# Designing a minibinder against a DUF4864 protein

The target is a DUF4864 domain-containing protein from Rhodobacterales.

Target sequence: MRTTLLAAAVALGLAGPAPAQGVDTQIRDVIGGQIEALRADDFAKAFTFASPQIQGLFGTAERFGDMVRQGYPMVWRPSDIRFGGLTERGGASYQSVLITDQAGEVHLLEYEMVMTSDGWEINGVRFLRPGAFGA

Starting binder sequence: RYFLQVRVRFKLDDEPVDITLFLNVDEDTKKVTVFAFFRAKNYLFYQLPSTVDLDDDGDYVPVEVTFEDLLDDDKTYTVKVKVKLKR

A model of the two together, with the target as the first chain:
Amino acid sequence: MRTTLLAAAVALGLAGPAPAQGVDTQIRDVIGGQIEALRADDFAKAFTFASPQIQGLFGTAERFGDMVRQGYPMVWRPSDIRFGGLTERGGASYQSVLITDQAGEVHLLEYEMVMTSDGWEINGVRFLRPGAFGA
Amino acid sequence: RYFLQVRVRFKLDDEPVDITLFLNVDEDTKKVTVFAFFRAKNYLFYQLPSTVDLDDDGDYVPVEVTFEDLLDDDKTYTVKVKVKLKR
């Protein structure tokens, strides 16, 4: 009798279906994975984290890598990474990320995350206002 | 399909602004995917990938870029440019 009630409460053992917590971890893993690939100059791997729209736009990992080095050098060579708030709007998720570059300067970024058949992928990155961290 | 990288330079309130545009032109569908980035001391900007149609003539890509004032979130600026395609 009590063991059958435990079966209903055993969701604790799987605790994994907590969507907000699971989504947070999944998104952080995707962003962190791309940054690790970028640190290794593995632009082919880094490109796989990008959404179909981004992949279609650039066409090759080399063009994508050129864009990253040009516009987001702090993502290519970070010295520190901290994740802030995660918000949802318009069917996409937005992860704020605080990146310290190799010169010690702090950059506040927002990653637009989209869910695809292959999981969460990066659709864009914008700079945020100082004080918008966590918004 | 072909890929272009274009730099656009102009002044906004006497501040020099430099935008990099990335374009993927699909000549068969007459559609262009546009991605842009920019950061200046007083403005925030980015363009998420979006699709626009070529002009009727097919020689220009109309690009509209919106900037947000860094300190006043009620102020936005829109700059319209036409990027001439090289044939």
């Amino acid at each position: 009798m009590r063991t059958t009630l435990l079966a209903a409460a055993v969701a604790l053992g799987l605790a994994g279906p907590a969507p907000a917590q699971g989504v947070d971890t999944q998104i952080r893993d995707v962003i962190g994975g791309q940054i690790e690939a970028l640190r290794a100059d593995d632009f082919a791997k880094a490109f796989t984290f990008a959404s179909p729209q981004i992949q279609g736009l650039f066409g090759t990992a080399e063009r994508f890598g050129d864009m990253v080095r040009q516009g987001y050098p702090m993502v290519w060579r970070p010295s520190d990474i901290r994740f802030g708030g995660l918000t949802e709007r318009g069917g996409a998720s937005y992860q704020s990320v605080l990146i310290t570059d190799q010169a010690g300067e702090v950059h506040l970024l927002e990653y637009e995350m989209v869910m695809t058949s292959d999981g969460w992928e990066i659709n864009g990155v914008r700079f945020l206002r100082p004080g918008a961290f966590g918004a | 399909r072909y890929f272009l990288q274009v730099r656009v330079r102009f002044k906004l309130d006497d501040e020099p602004v430099d935008i990099t545009l990335f374009l993927n032109v699909d000549e068969d569908t007459k559609k262009v995917t546009v991605f842009a980035f920019f950061r200046a001391k007083n403005y925030l900007f980015y363009q998420l990938p979006s699709t626009v149609d070529l002009d009727d003539d097919g020689d220009y890509v109309p690009v509209e870029v919106t900037f947000e004032d860094l300190l006043d979130d009620d102020k936005t600026y829109t700059v319209k440019v036409k990027v001439k395609l090289k044939r």

All structures and binding effects described here are computed, not measured.

## The hydrophobic patch around target Phe58

The first mutant swaps binder Arg9 to Thr and Phe22 to Trp, and predicted affinity is lower. Position 9 has no lasting contact either way, while Trp22, on strand 2, lies against target Phe58 and Met67 as Phe did. Binder Leu48 loses target Glu112, but nothing at the swapped positions explains the decline.

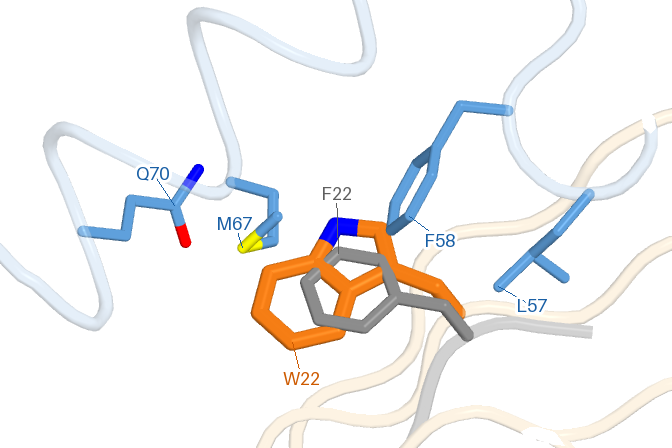
Phe22 to Trp near target Phe58 and Met67, with the old side chain gray, the new one orange and target residues blue. Dashes in these pictures mark polar contacts in a single prediction; some don't hold up in repeat predictions, and the text doesn't count them.

Swapping Phe35 to Leu and Arg39 to Lys in the starting design is expected to reduce affinity. On strand 3, Phe35 spans target Ile54, Leu57, Phe58 and Met67, whereas Leu reaches only Leu57 and Phe58. The loop residue Lys39 merely grazes target Gln70, so lost hydrophobic coverage is the likelier cause.

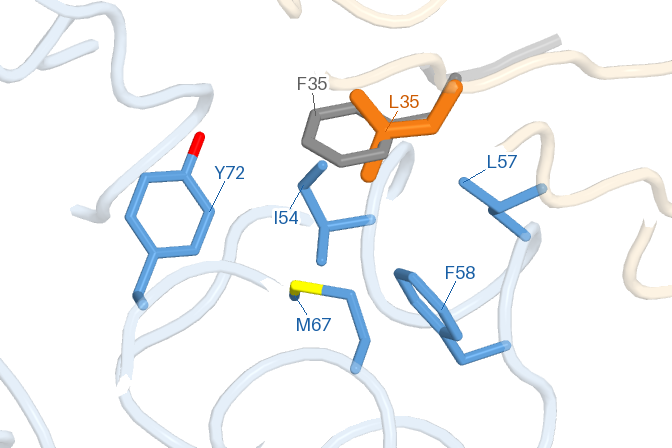
Phe35 to Leu among target Ile54, Leu57, Phe58 and Met67.

With Arg1 to Pro and Phe35 to Ile, computed binding also goes down. Ile35 likewise misses target Ile54 and Met67, Pro1 gives up a faint contact with target Gly56, and binder Phe37 leaves target Gln70. A smaller aliphatic side chain at 35 seems unable to bridge this patch.

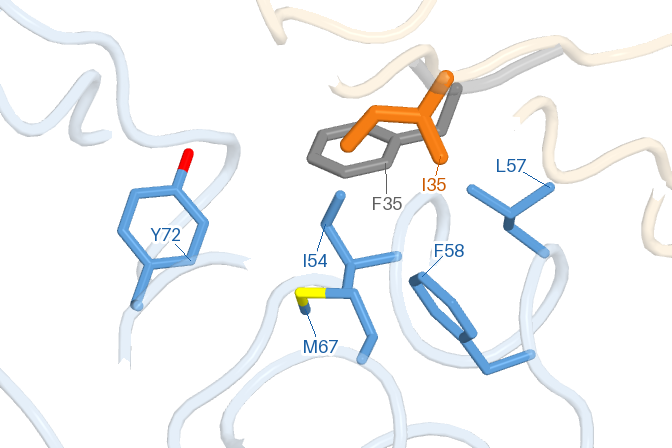
Phe35 to Ile among target Ile54, Leu57, Phe58 and Met67.

The mutant with Phe3 to Val and Leu48 to Ile is expected to be a much weaker binder. In the starting design, Phe3 on strand 1 rests on target Phe58 and Arg63, and the loop residue Leu48 on target Glu112 and Gly124. The mutant cannot be placed reliably, suggesting that shape matters as well as hydrophobicity at one or both sites.

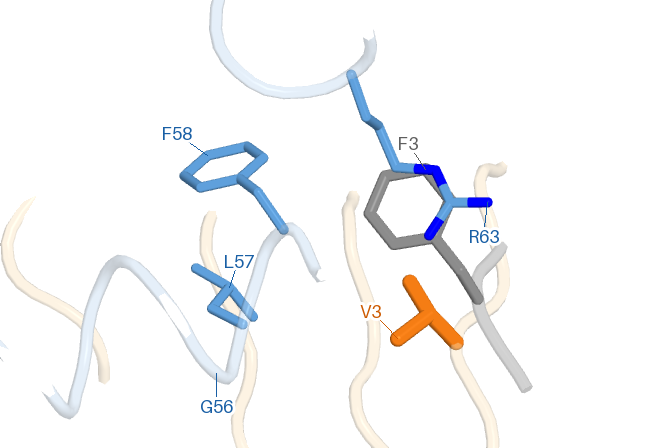
Phe3 to Val beside target Phe58 and Arg63.

Combining Phe3 to Ala, Phe22 to Arg, Phe35 to Met and Leu70 to Ile makes the modelled interaction far weaker, with no dependable bound structure. The swaps remove the rings around target Phe58 and introduce a charge there, which probably dismantles the hydrophobic cluster. Any effect of replacing Leu70, formerly against target Arg129 and Pro130, cannot be separated.

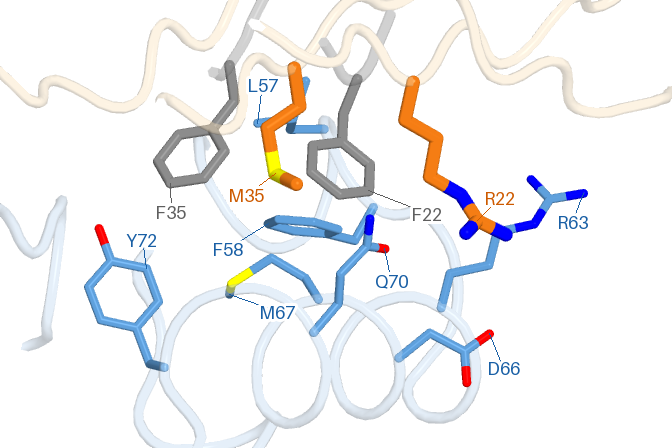
Phe35 to Met and Phe22 to Arg near target Leu57, Phe58 and Met67.

After Phe3 to Lys and Gln5 to Asn, predicted affinity is far lower and the binding geometry is uncertain. Lys would replace a ring with a positive charge beside target Arg63, and Asn may be too short to keep the hydrogen bond from Gln5 to target Gln70. The starting sequence remains the best design so far.

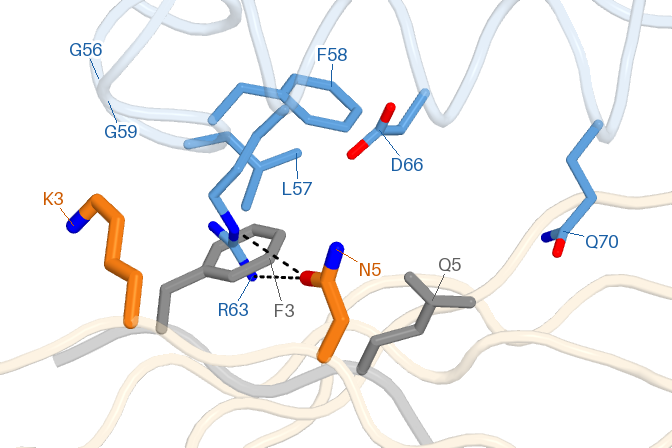
Phe3 to Lys and Gln5 to Asn near target Phe58, Arg63 and Gln70.

## Between the target helices and the Val125 strand

The next mutant carries Thr33 to Leu, Leu48 to Asn, Pro49 to Leu and Leu71 to Glu, and computed binding goes up. Asn48 trades nonpolar contacts for hydrogen bonds to target Tyr72 and the Val125 backbone, plausibly a better match for exposed polar groups. Leu33 still meets target Leu57, Leu49 still meets target Gln53 and Ile54, and Glu71 brushes target Arg129. Binder Phe37 also gains target Met67. No swap is isolated, and all four carry forward in the best design so far.

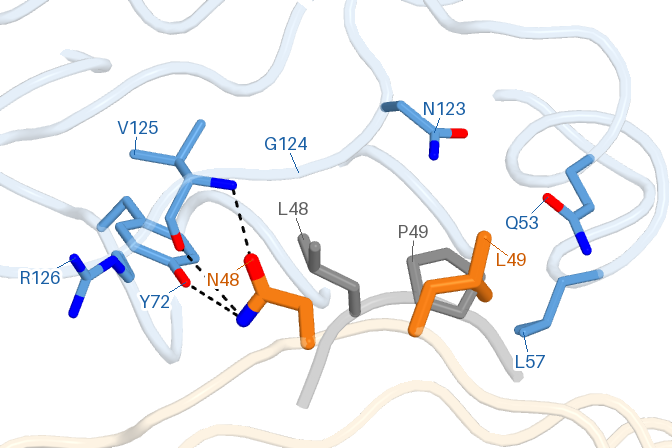
Pro49 to Leu and Leu48 to Asn near target Gln53, Tyr72 and Val125.

On this background, Gln5 to Arg, Leu33 to Gly, Arg39 to Glu and Glu71 to Gln leave predicted affinity about the same. Arg5 preserves the hydrogen bond to target Gln70, and position 71 stays marginal. Gly33 nearly loses target Leu57 and Glu39 leaves target Phe127, so those contacts appear dispensable or compensated here. These swaps are not kept.

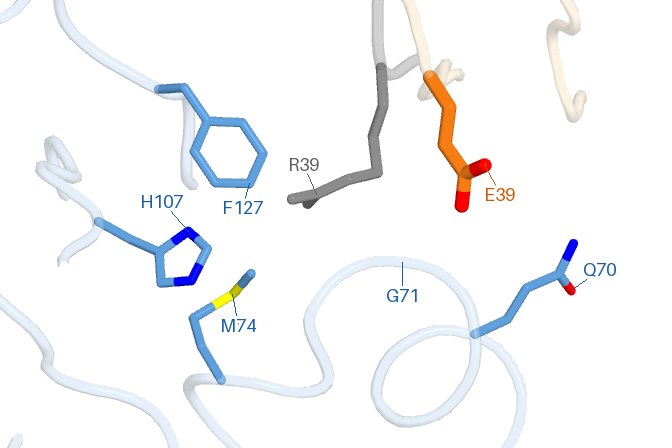
Arg39 to Glu near target Gln70, His107 and Phe127.

Phe22 to Ser with Asn48 to Trp is expected to reduce affinity greatly, and no trustworthy complex emerges. Ser is probably too small and polar to cover target Phe58 and Met67, while bulky Trp is unlikely to reproduce the hydrogen bonds of Asn48.

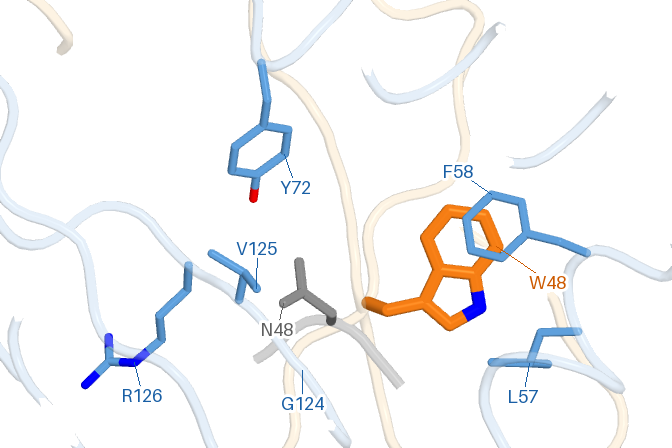
Asn48 to Trp near target Tyr72, Gly124 and Val125.

With Phe22 to Trp and Phe35 to Tyr, computed binding is essentially unchanged. Trp22 retains target Phe58 and Met67. Tyr35 gives up target Met67 and hydrogen bonds to target Tyr72, while binder Asn48 loses its own bond to that residue. Binder Phe37 shifts from target Met67 and Gln70 to Tyr72 and Phe127, and binder Arg39 bonds to target His107. Gains and losses may cancel, and the pair is set aside.

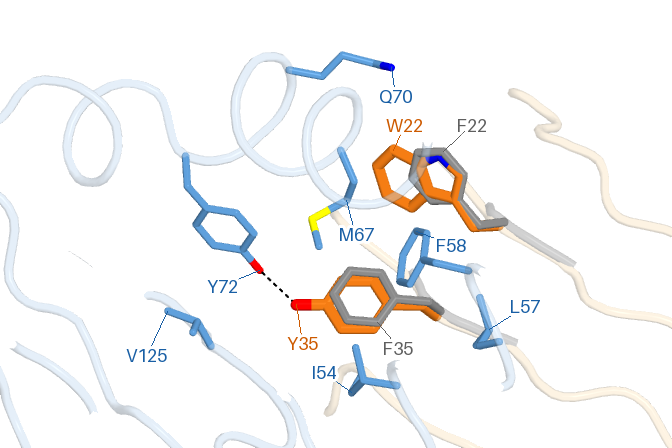
Phe35 to Tyr and Phe22 to Trp among target Phe58, Met67 and Tyr72.

Val34 to Asp, Leu44 to Glu, Asn48 to Leu and Leu49 to Phe make the modelled interaction much weaker, leaving the binder's placement unresolved. Leu48 cannot form side-chain hydrogen bonds, and Phe49 may crowd target Gln53 and Ile54. The acids replace nonpolar strand residues near target Leu57 and Leu128, and could disturb either the interface or the fold.

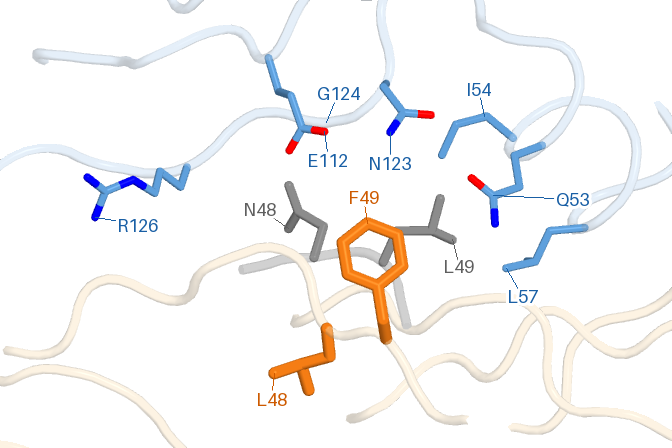
Asn48 to Leu and Leu49 to Phe, overlaid on the earlier design's pose, near target Gln53, Ile54 and Gly124.

Pairing Phe22 to Trp with Leu70 to Ala is expected to enhance affinity. Trp22 again covers target Phe58 and Met67, while loop position 70 loses its backbone hydrogen bond to target Arg129. As in the Tyr35 mutant, binder Phe37 moves onto target Tyr72 and Phe127 and binder Arg39 bonds to target His107, but now Asn48 keeps its bonds. That may explain the gain, though the mixed results with Trp22 suggest context matters. Both swaps join the best design so far.

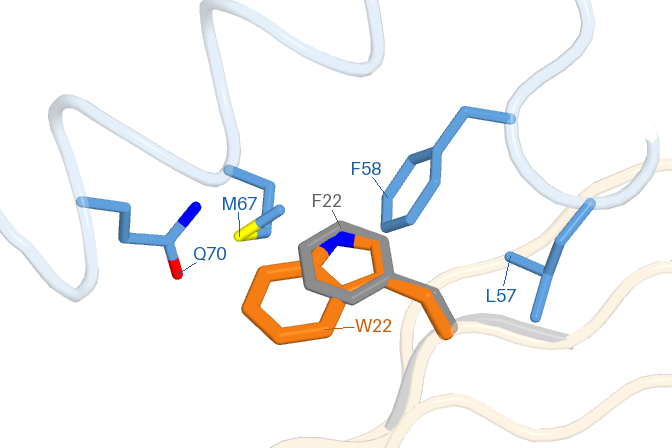
Phe22 to Trp beside target Leu57, Phe58, Met67 and Gln70.

## The target edge from Arg126 to Arg129

With Arg1 to Glu, Arg39 to Glu, Leu44 to Thr and Asn48 to Lys, computed binding goes down sharply. Positions 1, 39 and 48 disengage, costing the hydrogen bonds that the latter two make to target His107, Tyr72 and Val125. Thr44 loses target Leu128. New contacts from binder Phe45 to target Phe127 and binder Gln47 to target Val125 apparently cannot compensate.

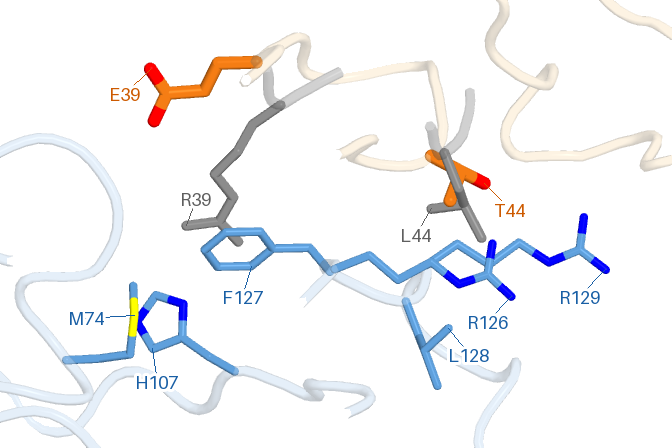
Leu44 to Thr and Arg39 to Glu near target His107, Phe127 and Leu128.

The mutant with Asn48 to Arg and Ala70 to Met is expected to be a weaker binder. Met70 restores the backbone bond to target Arg129, and some packing is gained elsewhere. However, Arg48 finds no stable partner, and binder Glu68 loses its salt bridge to target Arg126. Like Lys, Arg seems a poor substitute for the compact, neutral amide.

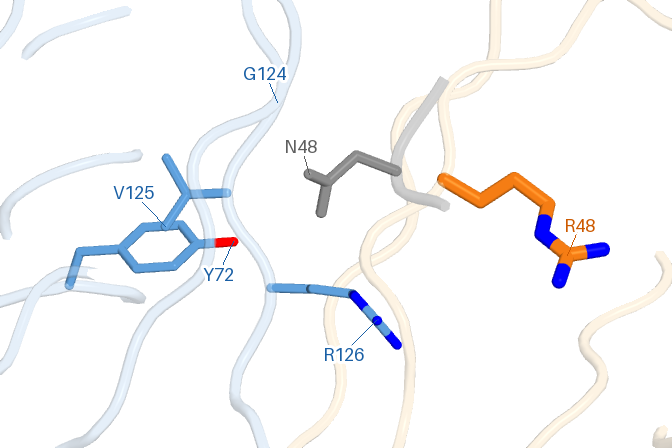
Asn48 to Arg near target Tyr72, Val125 and Arg126.

Leu44 to Ser and Phe45 to Leu, both on strand 4, make the modelled interaction stronger. Packing against target Leu128 and Arg126 gives way to hydrogen bonds, from Ser44 to the target Phe127 backbone and from the Leu45 backbone to target Arg126. Binder Arg39 also settles against target His107. These gains seem to outweigh the lost bond between binder Asn48 and target Tyr72, and both swaps are kept.

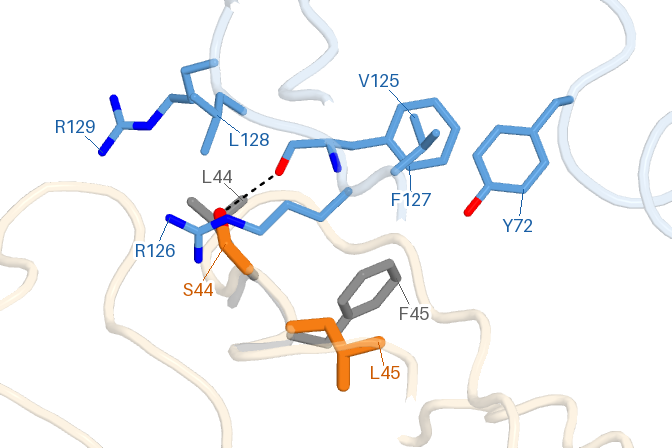
Leu44 to Ser and Phe45 to Leu along target Arg126, Phe127 and Leu128.

## From the target helices to His107

Phe3 to Tyr, Trp22 to Tyr, Phe37 to Tyr and Glu68 to Gln leave predicted affinity roughly level. The rings keep most of their packing, and Tyr22 and Tyr37 add hydrogen bonds to target Gln70 and the Gly71 backbone, respectively. Perhaps offsetting this, the salt bridge to target Arg126 becomes a hydrogen bond, and binder Glu71 loses its salt bridge to target Arg129. The best design so far stands.

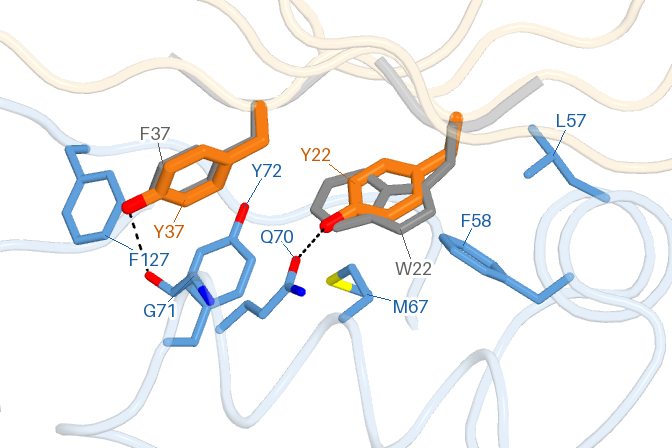
Trp22 to Tyr and Phe37 to Tyr near target Met67, Gln70, Gly71 and Tyr72.

Val34 to Trp with Arg39 to His is expected to reduce affinity severely, and yields no reliable bound arrangement. His may be too short to reach target His107 and Phe127 as Arg does. Val34 only skims target Leu57, so Trp there might instead disrupt the binder's own packing. Neither swap is kept.

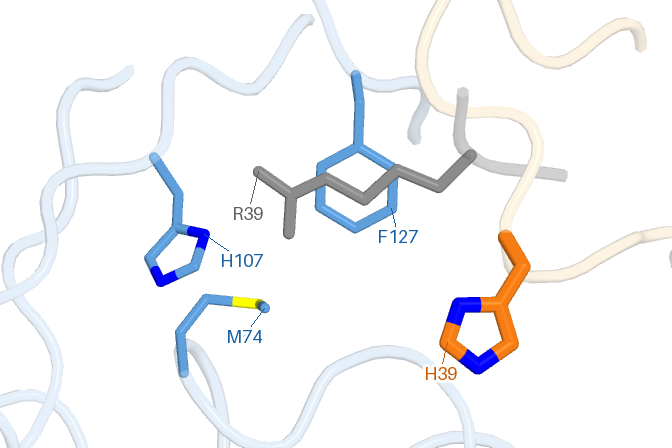
Arg39 to His, overlaid on the earlier design's pose, near target Met74, His107 and Phe127.

## The whole interface

The best design overall is the one that gains Ser44 and Leu45, on top of Trp22, Leu33, Asn48, Leu49, Ala70 and Glu71. Its predicted affinity is far higher than the starting design's, and its interface is modelled with confidence.

Final binder sequence: RYFLQVRVRFKLDDEPVDITLWLNVDEDTKKVLVFAFFRAKNYSLYQNLSTVDLDDDGDYVPVEVTFEDAEDDDKTYTVKVKVKLKR

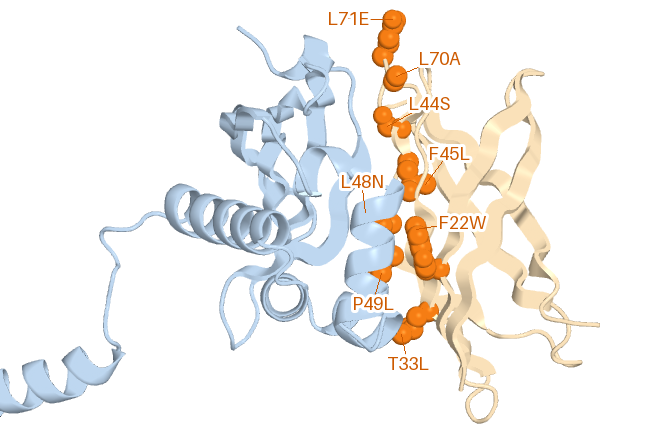
The final complex, with the target pale blue, the binder pale orange and side chains that differ from the start as orange spheres.

The predictions favor aromatic rings at binder positions 3, 22 and 35 around target Phe58, with another at 37 against target Tyr72 and Phe127. Tyr appears tolerated at each. Beside this cluster they favor polar partners: Asn48 and Ser44 for the target backbone, Arg39 for target His107, and a hydrogen-bonding residue at 5 for target Gln70. Glu68 and Glu71 complement target Arg126 and Arg129, although their charges may not be essential.

Because every mutant combines swaps, these preferences are inferences. The choices to avoid appear to be nonaromatic residues at 3, 22 and 35, bulky or positively charged residues at 48, and large or charged replacements for Val34.